The target is a DUF2313 domain-containing protein from Selenomonas.

Target sequence: MSAFLGPIHYWMYEKIKVQEELLRRIAAKAEQEGWLAAAAEFVREEERPLEQIIDAANIHGWLNGHIESVERRYAELTTAVLAGHAERLEELKAIAYGLGREKSAAADSTAEQCYKRIEDCTLNGMPCDGVNIVTDKSEEHFSWEQRFDVHGAYWIEAGGNAADYYALRQQLIAGILAGTPFVLASPAPGTYSLCRR

Starting minibinder: GEDDEEFDFYEELIMKFFEIVGDNPDYSKEELREIFDEQFGDFEELSDEQKKELLEDFYALFELRNKRRRRYYAAQEAQQ

Folding the sequences together gives this model.
């Protein structure tokens, strides 16, 4: 039983599930193409609702453990797929873009609404980690700064390249924005802006 | 909805706590409890049991944040 299981925990779990789905599609592609034996071993399938599976005595620890699990497995799977085969990155980008299209912001979204949708679909630790800080906002532009790279360590530990994480994230976000008038720009390292085309 | 109101209230307290704590990683449990008591000790909207549970969440989240940030900084140092 959870005294504090609420909307933020469901929101966090939805972010985790988006990352799990991207991982699942990459694994499925790797098996389909014969790129990697046992790619399905990276996949964690779960269809039960959050309230039936979460550790009610340790909600934040449970969520953190699932964040760490999916980040690590995503880095390991993707690194294994790309090892000696950097050209495969383009196929993985297409998968990320396609998933982003399925999660797209509404065509009439403001820049802020687009940012909210990006946040719904991307995993950046826990809210209290303060990974992203909004630096400017209006209906026509929205800017933020990523203060910490909470992803790269998993890729380094897997023997891969942290840049691949961000290349795939960029494609996921491009898909989310594709039906809107906005594009993502990165004027300096760790800075991001949504600007009208 | 009504779930959004519960989310806002509970998570507003957590986010307020971390706003006060800032980026300082070195608070002890006793120091965190002192901050909690000063900010939420007289808070009548929560029962004593709910306050205790909230404080345990603050401890856990503070430790998780520190762990995540240490991993980031360790990775940066390894790349230099």
């Amino acid at each position: 039983m959870s005294a504090f299981l609420g909307p933020i925990h469901y929101w966090m779990y939805e972010k985790i599930k988006v990352q799990e789905e991207l991982l699942r599609r990459i694994a499925a592609k790797a098996e389909q193409e014969g790129w990697l034996a046992a790619a399905a071993e990276f996949v964690r399938e779960e269809e039960r609702p959050l309230e039936q599976i979460i550790d009610a005595a340790n909600i934040h620890g449970w969520l953190n453990g699932h964040i760490e699990s999916v980040e690590r497995r995503y880095a390991e799977l993707t690194t294994a797929v790309l090892a000696g085969h950097a050209e495969r990155l383009e196929e993985l980008k297409a998968i990320a873009y396609g998933l982003g299209r399925e999660k797209s912001a509404a065509a009439d979204s403001t820049a802020e609404q687009c940012y909210k949708r990006i946040e719904d679909c991307t995993l950046n630790g826990m809210p209290c980690d303060g990974v992203n800080i909004v630096t400017d906002k209006s209906e026509e532009h929205f800017s933020w700064e990523q203060r910490f790279d909470v992803h790269g360590a998993y890729w380094i530990e897997a023997g891969g390249n942290a840049a691949d994480y961000y290349a795939l994230r960029q494609q996921l976000i491009a898909g989310i924005l594709a039906g809107t008038p906005f594009v993502l720009a990165s004027p300096a390292p760790g800075t991001y802006s949504l600007c009208r085309r | 909805g009504e779930d959004d109101e519960e989310f806002d209230f509970y998570e507003e307290l957590i986010m307020k706590f971390f706003e006060i704590v800032g980026d300082n990683p070195d608070y002890s449990k006793e120091e965190l409890r002192e901050i909690f008591d000063e900010q939420f000790g007289d808070f009548e909207e929560l029962s004593d049991e709910q306050k205790k549970e909230l404080l345990e969440d603050f401890y856990a989240l503070f430790e998780l944040r520190n762990k995540r940030r240490r991993r980031y900084y360790a990775a940066q140092e390894a790349q230099q």

None of these binders has been made or tested; every structure and outcome is a computed prediction.

## Mutant 1: Glu53Asp

Glu53, on the binder's third helix, has no stable contact with the target. The Glu53Asp variant is predicted to engage the target about as strongly as the running best, here the starting design. Asp53 only grazes target Met1, so side-chain length probably matters little here. The substitution is not kept.

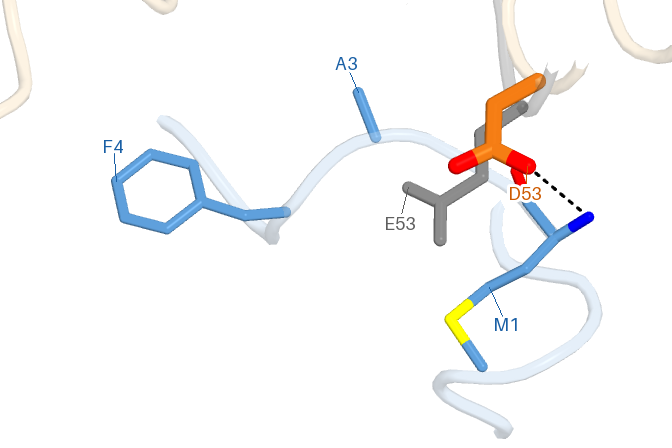
Glu53Asp near target Met1, Ala3 and Phe4, with the old side chain gray, the new one orange and target residues blue. These views use one predicted model apiece and draw its polar contacts as dashes; the discussion ignores those that don't recur across predictions.

## Mutant 2: Arg65Lys

Arg65, on the same helix, rests against target Asp129. In the model, Arg65Lys looks like a worse binder than the running best and is dropped. Lys65 still touches Asp129 and hydrogen-bonds to the target's Cys128 backbone, but sits near the positive Arg147. Binder Arg69 is also near that arginine, so crowded positive charge may be the cost.

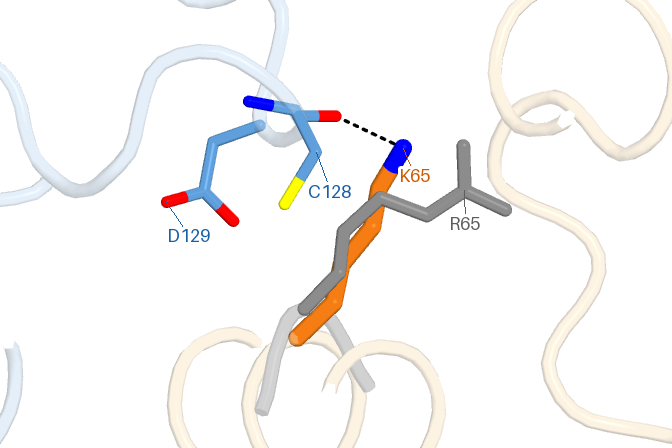
Arg65Lys beside target Cys128 and Asp129.

## Mutant 3: Arg69Leu

One turn along, Arg69 hydrogen-bonds to the target's Asp129 backbone, touches Phe148 and lies near Arg147. Relative to the running best, Arg69Leu seems to leave predicted complex formation unaffected, and is not kept. Leucine retains only the Phe148 contact; relief from charge repulsion may offset the lost bond.

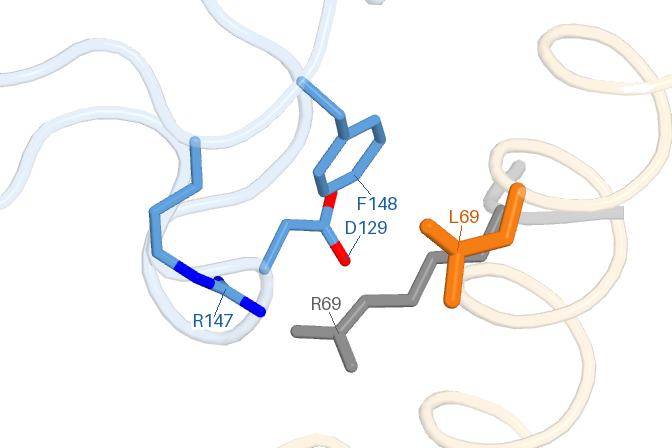
Arg69Leu among target Asp129, Arg147 and Phe148.

## Mutant 4: Glu11Asn/Phe18Leu/Arg68Met/Gln79Asn

On the binder's first helix, Glu11 touches target Ile8 and Phe18 touches Cys128. On the third, Gln79 meets target Ile156, while Arg68 forms a salt bridge with Asp129, hydrogen-bonds to Asn64 and lies against Gly125 and Val150.

This variant is predicted to engage the target far less strongly than the running best and is discarded. It cannot be placed reliably on the target. Methionine's inability to replace Arg68's polar interactions is a plausible cause, though the substitutions cannot be separated.

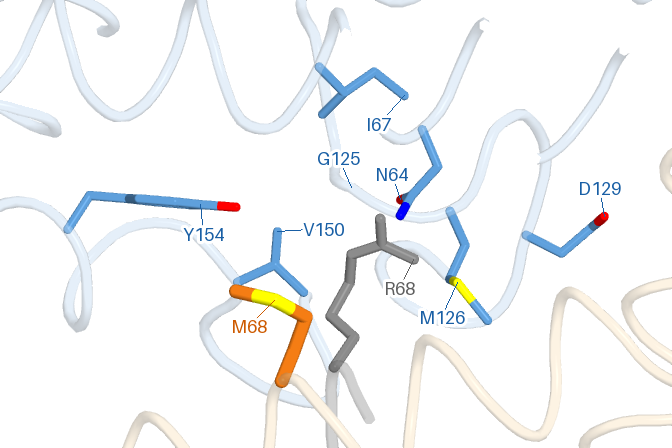
Arg68Met with target residues including Asn64, Gly125, Asp129 and Val150.

## Mutant 5: Leu61His/Arg65Val/Arg68Met/Arg69Leu

Third-helix Leu61 nestles against target His60 and Cys128, and the three arginines all contact target Asp129. The modelled variant looks like a far worse binder than the running best and is dropped. No dependable binding arrangement emerges. Stripping positive charge from around Asp129 could explain this, as could putting polar histidine in a leucine's place.

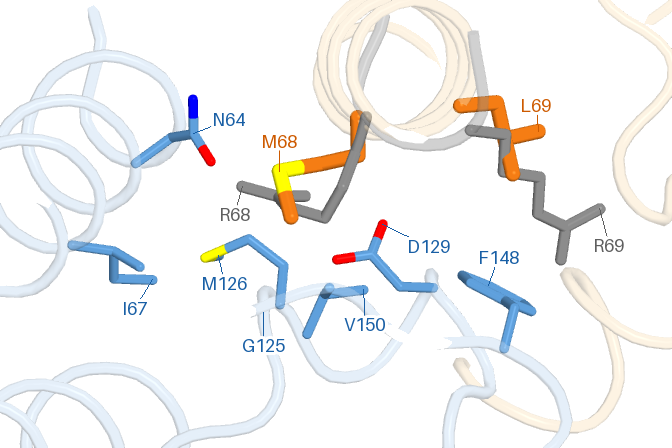
Arg68Met/Arg69Leu with target residues including Asn64, Asp129 and Phe148.

## Mutant 6: Asp4Ala/Phe7Met/Phe18Glu/Leu64Ala

In the binder's opening loop, Asp4 brushes target Pro7 and Phe7 rests on it. Phe18 meets target Cys128, and third-helix Leu64 meets target Asn64. Relative to the running best, the set is predicted to strongly disfavor complex formation and is discarded. Its position on the target is uncertain. Lost hydrophobic contact, with a charge replacing the Phe18 ring, may contribute.

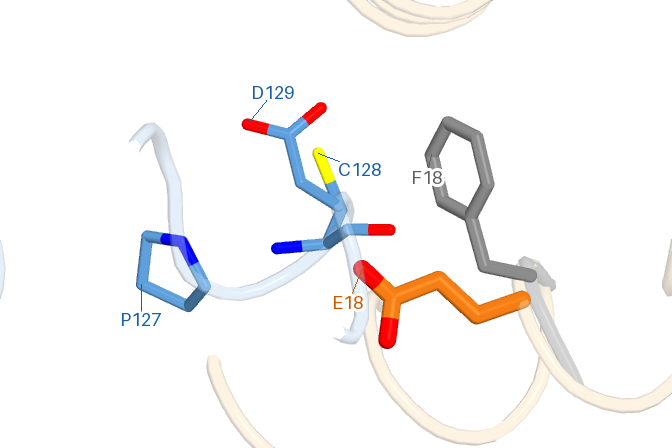
Phe18Glu, laid onto the earlier design's pose, near target Pro127, Cys128 and Asp129.

## Mutant 7: Tyr72Ser

Third-helix Tyr72 lies against target Phe148 and Asp149. Tyr72Ser is predicted to engage the target about as strongly as the running best and is not kept. Serine hydrogen-bonds to the Asp149 backbone, perhaps compensating for the missing ring.

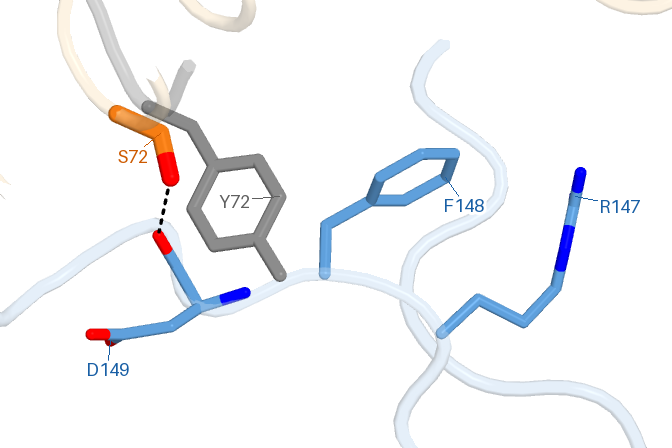
Tyr72Ser beside target Arg147, Phe148 and Asp149.

## Mutant 8: Asp4Glu

Loop residue Asp4 makes only glancing contact with target Pro7. In the prediction, Asp4Glu looks like neither a better nor a worse binder than the running best, which stands. Glu4 finds no lasting partner, suggesting a peripheral position. Binder Arg71 loses its hydrogen bond to target Tyr154 without evident cost.

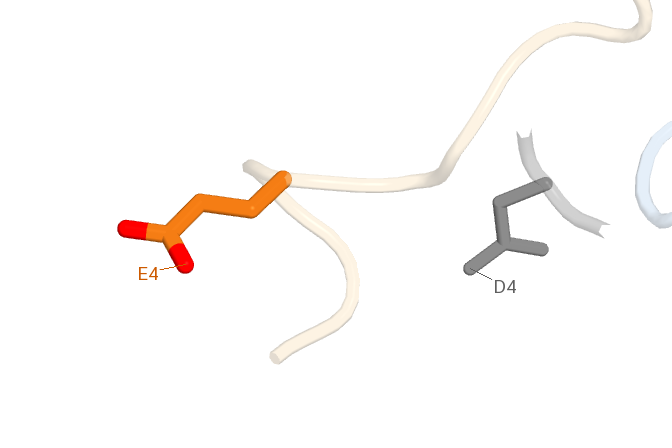
Asp4Glu, with the old binder laid onto the new pose and no target residue close enough to draw.

## Mutant 9: Leu64Met

Binder Leu64 leans on target Asn64. Relative to the running best, Leu64Met is predicted to favor complex formation, and it becomes the new running best. Met64 touches the same residue, so the contacts do not explain the gain; the flexible, unbranched chain may simply fit better.

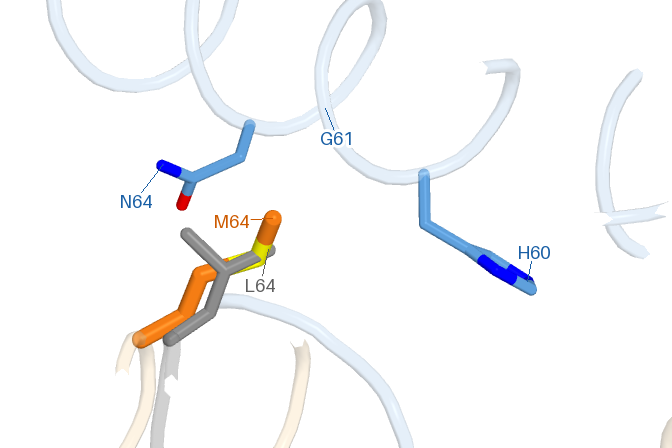
Leu64Met beside target His60, Gly61 and Asn64.

## Mutant 10: Glu53Asp/Ala60Leu/Arg65Lys/Arg69Leu

Along the third helix, Glu53 now grazes target Met1, Ala60 has no regular partner, and both arginines contact target Asp129, with Arg69 also touching Phe148. The variant is predicted to engage the target more strongly than the running best, and all four substitutions carry forward.

Leu60 reaches target His60, which also gains a hydrogen bond from binder Asp57. Leu69 keeps the Phe148 contact, and Lys65 takes over the bond to the Asp129 backbone. Asp53 still just grazes Met1. The new leucine at 60 may help, and lysine may be easier to accommodate near target Arg147 once Arg69 is gone. Neither effect is isolated.

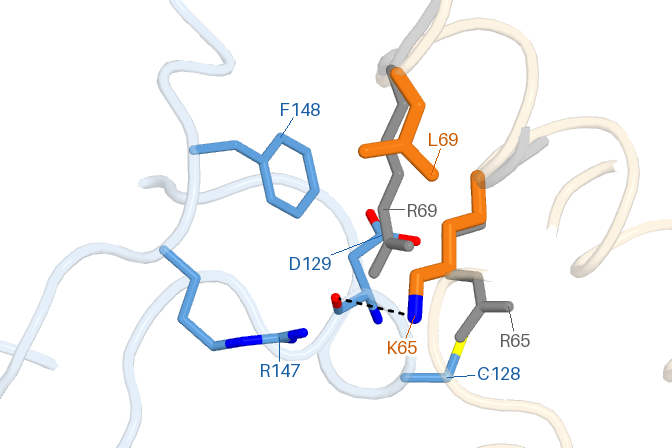
Arg65Lys/Arg69Leu among target Cys128, Asp129, Arg147 and Phe148.

## Mutant 11: Glu11Tyr/Lys65Glu

Binder Glu11 now touches target Ile8 and hydrogen-bonds to His9 and His60, while Lys65 bonds to the target's Asp129 backbone. The computed variant looks like a far worse binder than the running best and is dropped. The model finds no convincing placement. Bulky tyrosine may disrupt the histidine bonds, and Glu65 may repel Asp129.

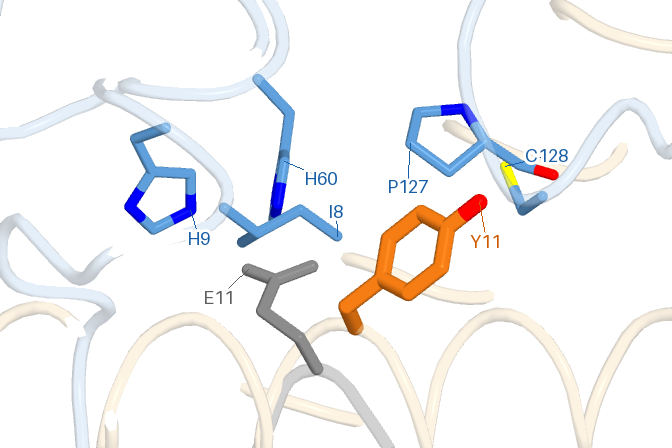
Glu11Tyr, laid onto the earlier design's pose, near target residues including Ile8, His9 and His60.

## Mutant 12: Leu60Lys/Leu61Glu/Lys67Arg/Leu69Phe

Binder Leu60 and Leu61 both touch target His60, with Leu61 also reaching Met126 and Cys128. Further along the helix, Lys67 pairs with target Glu68 and Leu69 meets Phe148. Relative to the running best, this set is expected to heavily disfavor complex formation and is discarded.

Glu61 hydrogen-bonds to target His60 and Asn64, and Phe69 stays on Phe148, but Lys60 only skims Asn58 and Arg67 loses the salt bridge. Swapping interface leucines for charged groups, which must shed water to bind, may cost more than the new bonds repay.

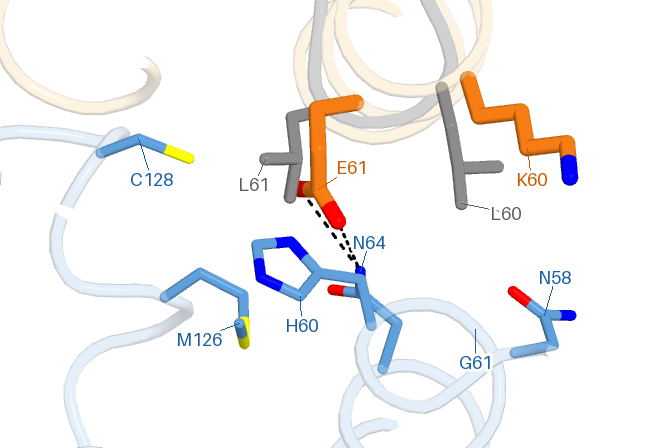
Leu60Lys/Leu61Glu with target residues including Asn58, His60, Asn64 and Cys128.

## Mutant 13: Tyr72Glu

Binder Tyr72 still rests on target Phe148 and Asp149. Tyr72Glu is predicted to engage the target about as strongly as the running best and is not kept. Glutamate hydrogen-bonds to the backbone of target His151, Gly152 and Ala153. Repulsion from nearby Asp149, and perhaps the loss of binder Lys67's salt bridge, may cancel that gain.

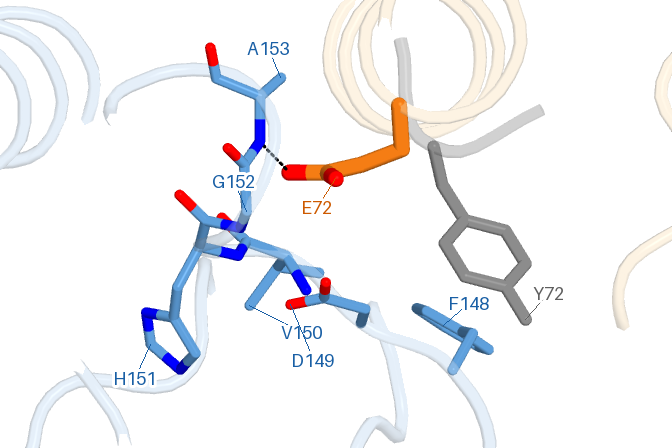
Tyr72Glu along the target stretch from Phe148 to Ala153.

## Mutant 14: Glu11Asp/Asp23Glu/Leu60Phe/Gln79Glu

Glu11 bonds to target His9 and His60, and loop residue Asp23 pairs with target Arg147. Leu60 and Gln79 touch target His60 and Ile156, respectively. The modelled variant looks like a worse binder than the running best and is dropped.

Glu23 and Glu79 keep their partners, and Phe60 extends to target Gly61 and Asn64. Asp11 keeps Ile8 but loses the histidine bonds, making its shorter reach the likeliest, though unproven, cause.

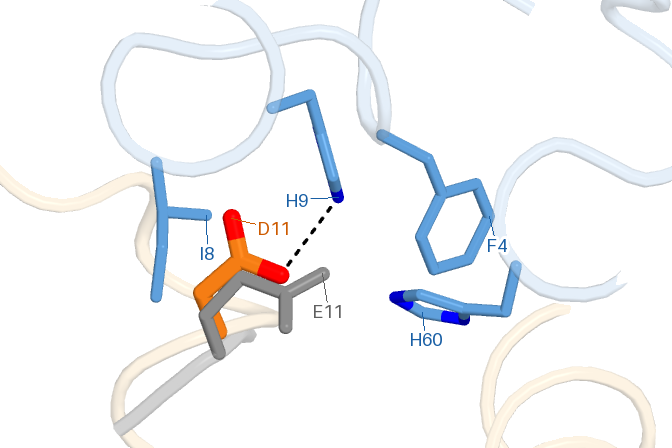
Glu11Asp near target Phe4, Ile8, His9 and His60.

## Mutant 15: Tyr10Glu/Tyr72Ser

First-helix Tyr10 lightly brushes target Met1 and His60, while Tyr72 lies on target Phe148 and Asp149. Relative to the running best, the pair is predicted to favor complex formation, and both carry forward.

Glu10 has no consistent contact, whereas Ser72 touches Phe148 and bonds to the Asp149 backbone. Binder Ile14 and Ala78 newly reach target Cys128 and Ile156, though Asp57 and Arg71 lose hydrogen bonds. Since Tyr72Ser alone is neutral in the starting design, the gain may depend on Glu10 or on the intervening substitutions.

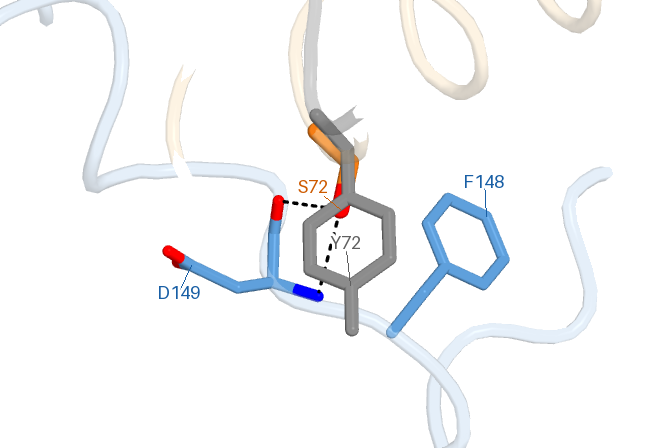
Tyr72Ser beside target Phe148 and Asp149.

## Mutant 16: Phe9Ile/Tyr27Lys

Neither first-helix Phe9 nor loop residue Tyr27 maintains contact with the target. The variant is predicted to engage the target far less strongly than the running best and is discarded. The replacements make no lasting contact either, but the binder shifts and its Glu11 loses target Ile8 and His9. The aromatic residues may support the binder's own fold, positioning the first helix indirectly.

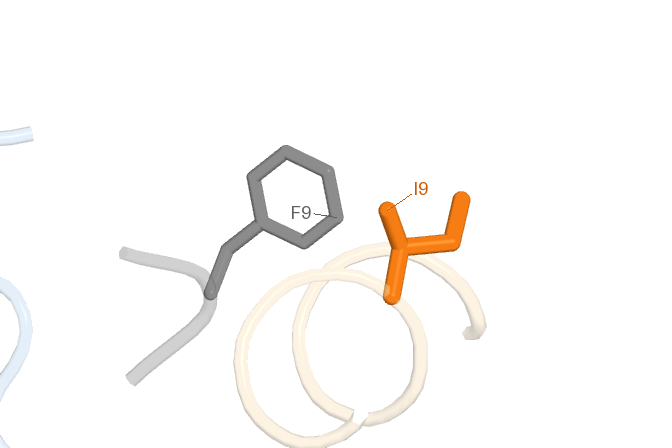
Phe9Ile, with the old binder laid onto the new pose and no target residue close enough to draw.

## What this target wants

The overall best is mutant 15, predicted to bind far better than the starting design. It carries Tyr10Glu/Glu53Asp/Ala60Leu/Leu64Met/Arg65Lys/Arg69Leu/Tyr72Ser.

Final sequence: GEDDEEFDFEEELIMKFFEIVGDNPDYSKEELREIFDEQFGDFEELSDEQKKDLLEDFYLLFEMKNKRLRRSYAAQEAQQ

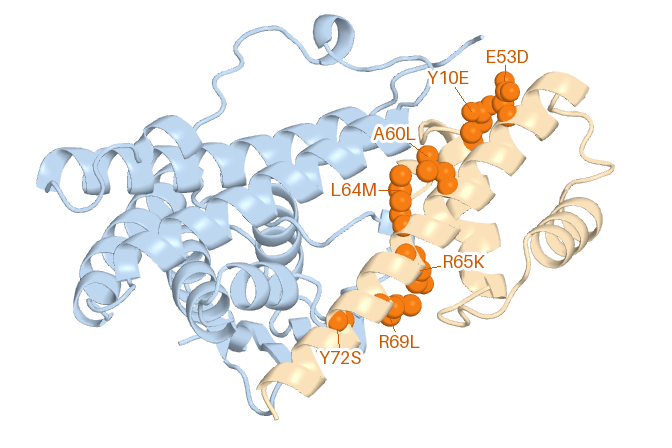
The final complex, with the target pale blue, the binder pale orange and side chains that differ from the start as orange spheres.

The predictions favor a hydrophobic patch built from two helices: binder Ile14, Met15, Phe18 and Leu61 around target Cys128, Leu60 on His60, and Met64 on Asn64. Around it, they favor long charged side chains, with binder Glu11 reaching target His9 and His60, and Arg68 pairing with Asp129. Binder Asp23, Lys67 and Arg71 add salt bridges to target Arg147, Glu68 and Glu157. Apart from Met64, these preferences rest on modelled contacts and combined substitutions.

Binder Lys65 appears acceptable in company with Leu60 and Leu69, while position 72 tolerates either a ring or a polar side chain that bonds to the target backbone. The predictions argue against charges at binder positions 18, 60 and 61, shortening Glu11, removing positive charge beside target Asp129, and replacing Phe9 and Tyr27 together, even though neither holds the target directly.